# Mutating a minibinder against a DUF982 protein

Target, a DUF982 domain-containing protein from the Rhizobium/Agrobacterium group: MQTVGIVDWHRSEDFVPVVLVVSGDEEHRLVRSLSDVADALMVAWPTDDGEEYIAAVKACVDAIQGNIPAKVARAAFIRAAEEAGIPVIEVVH

Starting binder, 93 residues: SVRKRMVPLYDEFMAEVDKIAKDNPKLLASEVLRLALGKANEYAAKMKKLVNSPDAMLSFQLMVYMMGRHIRLVLKQYAKDHPGKPDGDVFHN

Predicted complex (target, then binder):
Amino acid sequence: MQTVGIVDWHRSEDFVPVVLVVSGDEEHRLVRSLSDVADALMVAWPTDDGEEYIAAVKACVDAIQGNIPAKVARAAFIRAAEEAGIPVIEVVH
Amino acid sequence: SVRKRMVPLYDEFMAEVDKIAKDNPKLLASEVLRLALGKANEYAAKMKKLVNSPDAMLSFQLMVYMMGRHIRLVLKQYAKDHPGKPDGDVFHN
């Protein structure tokens, strides 16, 4: 049986936020961390089978594990949102 | 899909951890953490039985991460609700 310990999720860094416009009713979700990305991909995502969706899940796992920078997972997440038809607004600053 | 079958288990896990914190207001934060990790192990085992592909494994890894995050959030709130606990540094950084 696998023992679940506390994963080092403190390695997640905030990145430049992304706003998803969900459901066409102007619901917005602010995504500014790997934690937010994980929530969106696992709980809130409308699809299971897009090529970019799968890549974003893999990138999120890799970033949480410290194997790639969080900004790379952010970029993959944006491509997955574009694939799913979810409008994306990047916060520039 | 495997992800969609894991979501109800994740929801149950959150409810169980919330209940642990609510029902045990006099325990040390470290004791609440131990109980919550026990629930994480239980639900991780249930979710792992659903893993049938590399993609499902990635979803499982994100679910484990999200469970750990929920525990941290609950324990942060628990420490606020019970100031002065000797072992309140479980998530002290």

The site spans the target's N-terminal loop, helical stretches around Met42 and Val61, and the loop bearing Asp48. All structures and binding outcomes here are computed, not measured. Each trial is compared with the parent, the best design so far.

## Trial 1

Problem: How would a binder carrying Asn41Gln fare against the parent?

Solution: Likely on par, so the parent stays. Binder Asn41, in helix 2, hydrogen-bonds to the backbone of target Val4. The longer glutamine loses this apparently dispensable bond.

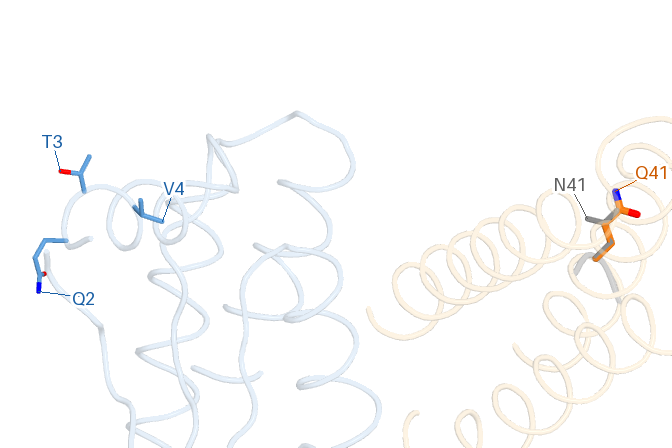
Asn41Gln near target Gln2, Thr3 and Val4, with the old side chain gray, the new orange and target residues blue. In every panel, a dashed line is a polar contact in that particular model; the discussion ignores those that don't recur across predictions.

## Trial 2

Problem: True or false: Gln61Trp is predicted to favor binding.

Solution: False; predicted binding is about unchanged, and the parent stays. In helix 3, glutamine touches target Val61, while tryptophan also reaches Ile64 and Gln65. However, the pose shifts and binder Leu62 leaves target Ala38, perhaps offsetting the gain.

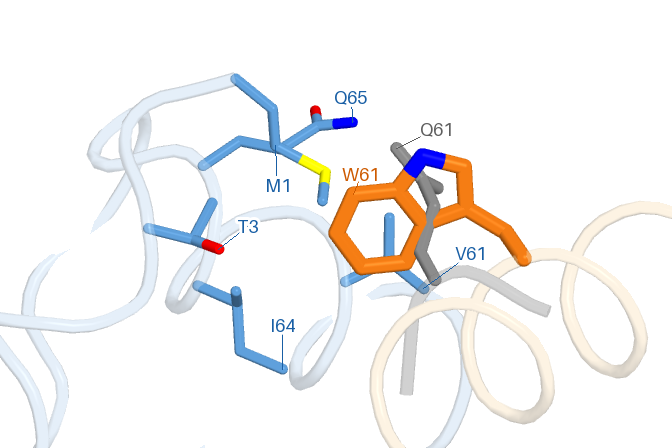
Gln61Trp with target Val61, Ile64 and Gln65.

## Trial 3

Problem: Does Arg3Met give tighter, looser or the same predicted binding?

Solution: Much looser, so it is dropped. Binder Arg3, in helix 1, forms a salt bridge with target Asp48, rests against Met42, and hydrogen-bonds to Tyr53 and the backbones of Met42, Trp45 and Thr47. Methionine offers neither charge nor side-chain donors, which may explain why no reliable pose emerges.

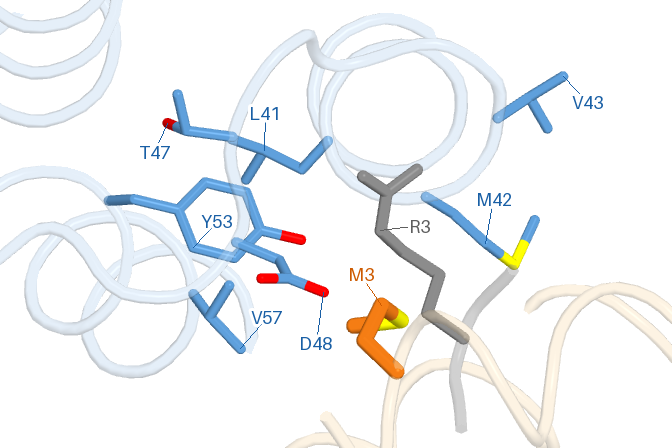
Arg3Met with target Met42, Thr47, Asp48 and Tyr53.

## Trial 4

Problem: Which way does predicted affinity move with Ala40Arg?

Solution: Essentially nowhere; the parent stays. Alanine in helix 2 touches target Val4, whereas arginine finds no lasting partner. Binder Arg72 also leaves target Trp9, but neither loss seems costly.

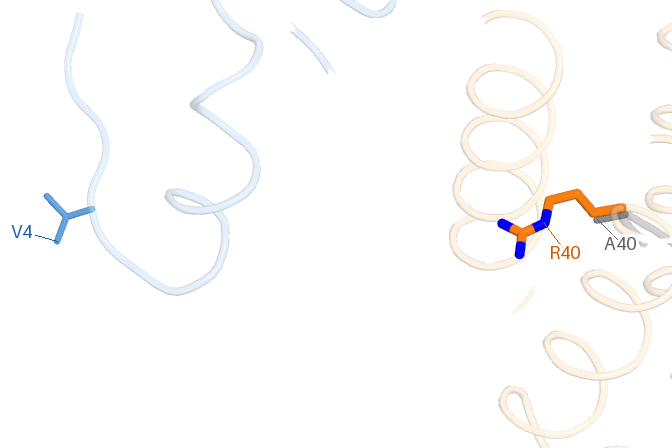
Ala40Arg beside target Val4.

## Trial 5

Problem: What is the computed binding outcome of Asn93Leu?

Solution: No meaningful shift, and no new parent. The binder's terminal asparagine only grazes target His10, and leucine holds no contact. Elsewhere, binder Lys4 meets target Asp48 and binder Tyr65 meets target Val7, without evident benefit.

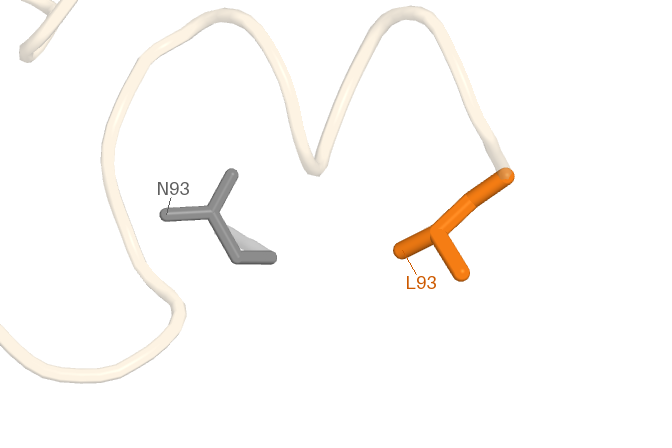
Asn93Leu, with the old binder laid onto the new pose and no target residue close enough to draw.

## Trial 6

Problem: Were the binder to carry Tyr65Ser + Arg69Leu, how would it fare?

Solution: Likely far worse than the parent, which stays. In helix 3, Tyr65 lies against target Trp9, Ser35, Ala38 and Ile64, Arg69 pairs with target Asp39, and both hydrogen-bond to Ser35. Without the ring and the charge, the binder cannot be placed confidently, though neither mutation can be blamed alone.

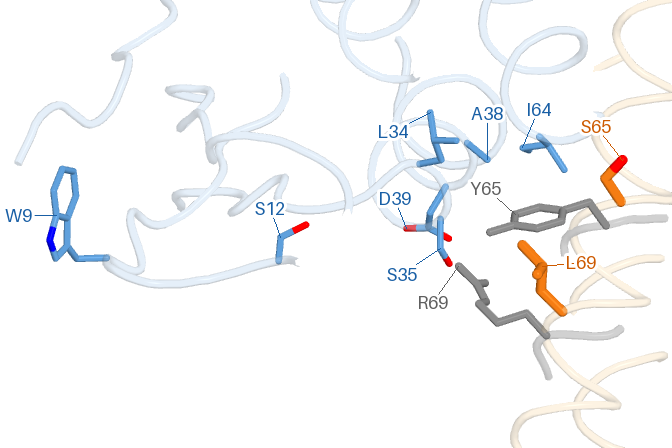
Tyr65Ser + Arg69Leu with target Trp9, Ser35, Asp39 and Ile64.

## Trial 7

Problem: True or false: Ala40Val is expected to favor binding.

Solution: False; modelled binding is much the same, so the parent stays. Like arginine, valine loses alanine's contact with target Val4, again suggesting that it contributes little.

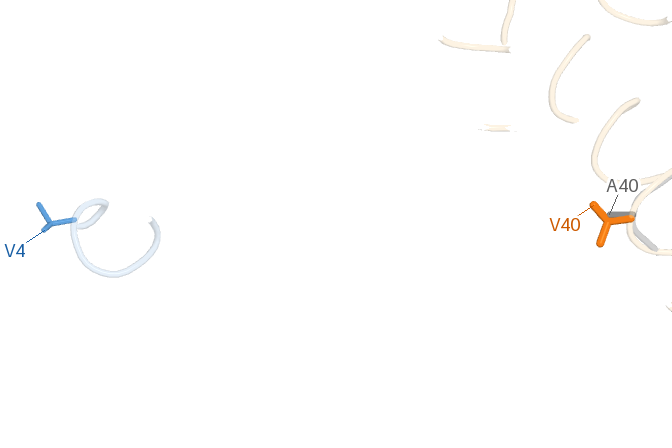
Ala40Val beside target Val4.

## Trial 8

Problem: What is the verdict on Arg3Thr: tighter, looser or the same?

Solution: Predicted binding is far looser, and the mutation is discarded. No dependable pose is found. Threonine can hydrogen-bond, but it is neutral and probably too short to reproduce arginine's network around target Asp48.

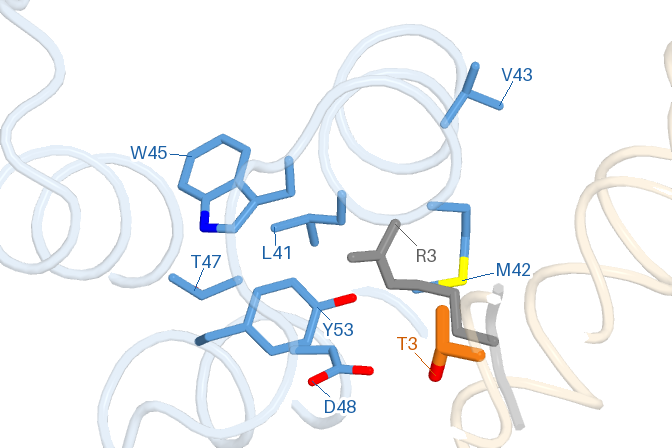
Arg3Thr with target Met42, Trp45, Thr47, Asp48 and Tyr53.

## Trial 9

Problem: Where does computed affinity move with Asn41Gly + Ala44Leu?

Solution: It stays put, as does the parent. Helix 2 gives up Asn41's hydrogen bond and Ala44's faint contact, both with target Val4. Neither replacement engages the target, so this patch appears tolerant.

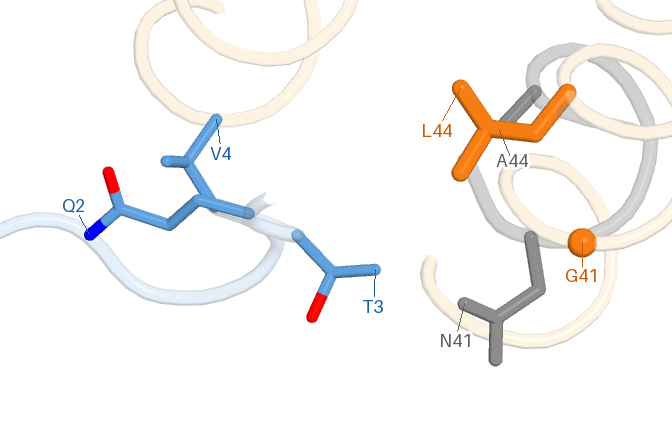
Asn41Gly + Ala44Leu near target Gln2, Thr3 and Val4.

## Trial 10

Problem: What does Ala44Gly + Phe60Lys do to predicted binding?

Solution: Nothing meaningful; the parent is retained. Glycine removes a glancing contact with target Val4, and neither phenylalanine nor lysine at position 60 in helix 3 consistently touches the target.

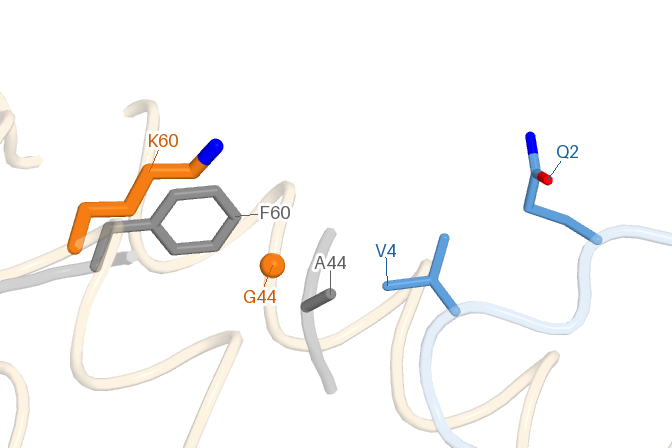
Ala44Gly + Phe60Lys near target Gln2 and Val4.

## Trial 11

Problem: How would a binder with Leu62Lys compare with the parent?

Solution: Likely far worse, so it is dropped. Binder Leu62, in helix 3, nestles among target Ala38, Met42, Cys60 and Val61. Lysine yields no trustworthy pose, plausibly because burying a charge in this nonpolar pocket is costly.

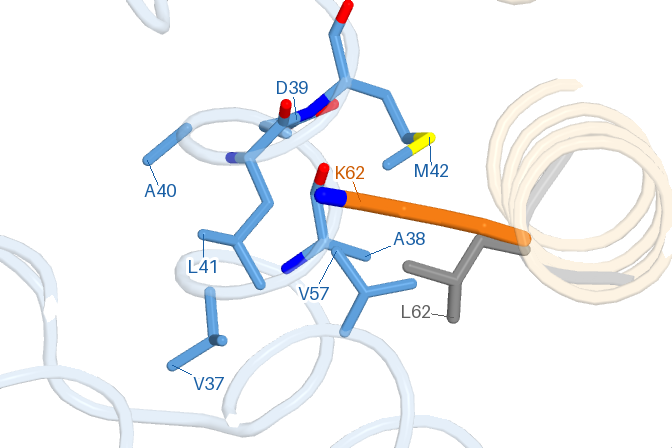
Leu62Lys laid onto the parent's pose, with target Ala38, Leu41, Met42 and Val57.

## Trial 12

Problem: True or false: Asp11Lys is predicted to favor binding.

Solution: True, and this variant becomes the parent. Aspartate in helix 1 has no stable target contact, and lysine merely brushes target Val43. The charge reversal may matter, but the contacts do not explain the gain.

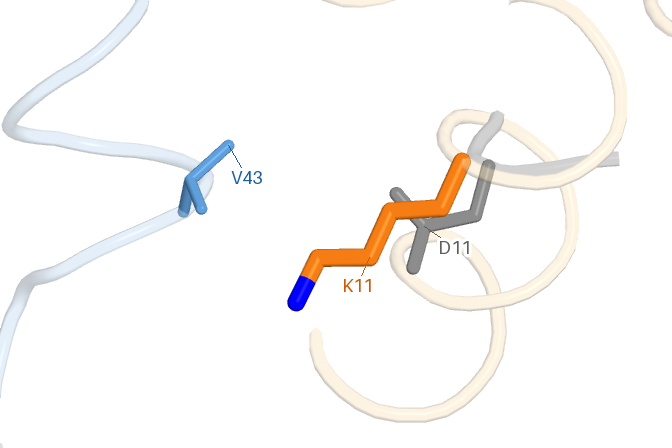
Asp11Lys beside target Val43.

## Trial 13

Problem: Is modelled binding tighter, looser or the same with Tyr65Thr?

Solution: Much looser; the parent stays. Threonine still touches target Trp9 and Ile64 but loses Ser35 and Ala38, while binder Leu58 leaves target Val61. A small, polar, beta-branched residue probably fills this space poorly and suits the helix less.

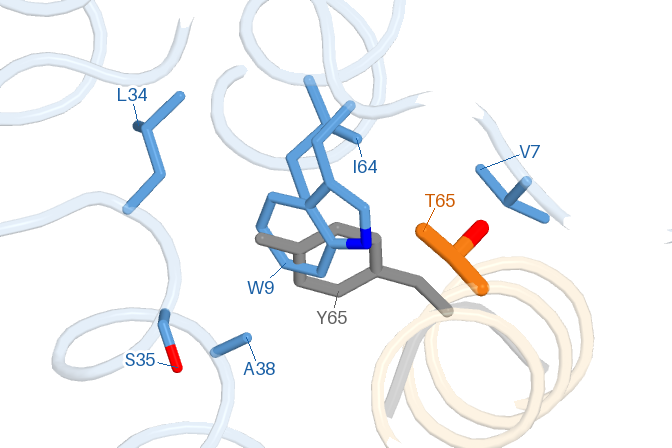
Tyr65Thr with target Trp9, Ser35, Ala38 and Ile64.

## Trial 14

Problem: Which direction does predicted affinity take with Leu33Lys + Met63Leu?

Solution: Upward, and both are carried forward. In helix 2, Lys33 leans on target Ile6, which Leu33 does not steadily reach in the parent. In helix 3, Leu63 preserves methionine's contact with target Met42. Binder Tyr65 gains target Val7 and Gln65, while binder Tyr10 loses target Val43 and binder Leu58 and Gln61 lose target Val61. Credit cannot be assigned to either mutation alone.

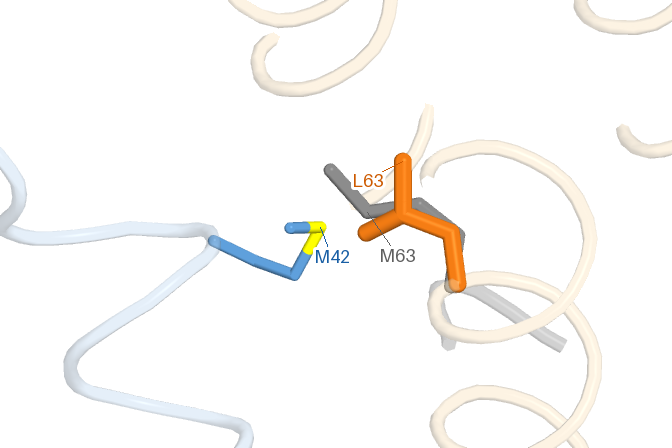
Met63Leu beside target Met42.

## Trial 15

Problem: What is the expected binding outcome of Tyr65Leu?

Solution: An improvement, giving a new parent. Leucine retains the backbone hydrogen bond to target Trp9 and the contact with Ile64, and adds Val61. It gives up packing against target Val7, Trp9 and Gln65, and the hydrogen bond to Gln65. Set beside serine and threonine, this suggests that the position needs hydrophobic bulk but not a ring.

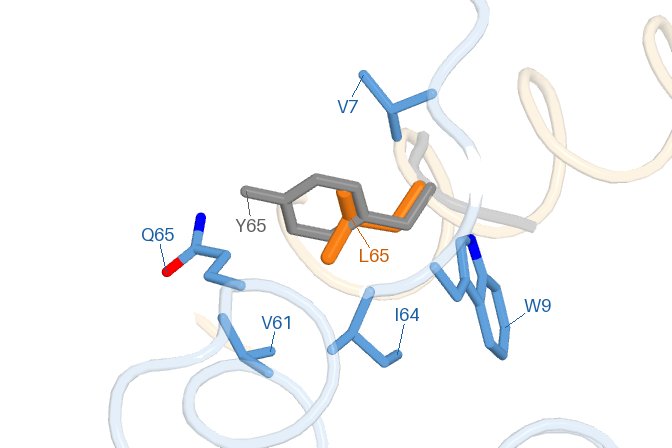
Tyr65Leu with target Val7, Trp9, Val61, Ile64 and Gln65.

## Trial 16

Problem: Were the binder to carry Leu62Trp, how would it fare?

Solution: Likely far worse than the parent, which stays. Leucine fits among target Ala38, Met42, Val57, Cys60 and Val61, whereas tryptophan produces no convincing pose. Although hydrophobic, it is probably too large for the pocket.

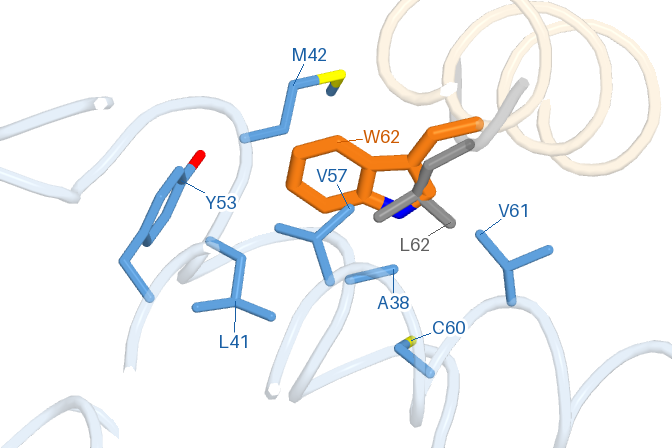
Leu62Trp with target Ala38, Met42, Val57, Cys60 and Val61.

## What the target wants

The best design carries Asp11Lys + Leu33Lys + Met63Leu + Tyr65Leu. It is predicted to bind far better than the start, with a confidently modelled interface.

Final binder: SVRKRMVPLYKEFMAEVDKIAKDNPKLLASEVKRLALGKANEYAAKMKKLVNSPDAMLSFQLLVLMMGRHIRLVLKQYAKDHPGKPDGDVFHN

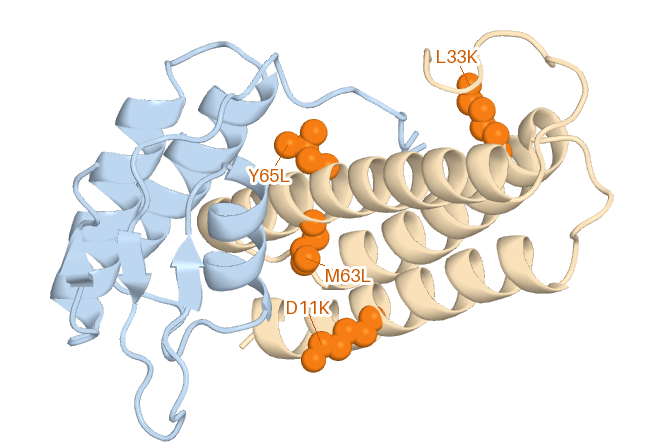
The final complex, with the target pale blue, the binder pale orange and side chains that differ from the start as orange spheres.

The predictions favor three binder anchors: arginine at 3 for the polar network around target Asp48, leucine at 62 for the pocket beside target Met42, and a sizeable hydrophobic residue at 65, with leucine the best tried. They also favor lysine at 11, for unclear reasons, and Lys33 together with Leu63. The mutations tried at binder positions 40, 41, 44, 60, 61 and 93 make little difference.

The predictions argue against replacing Arg3 with a neutral residue, putting charge or a bulky ring at 62, and shrinking 65 to a small polar side chain.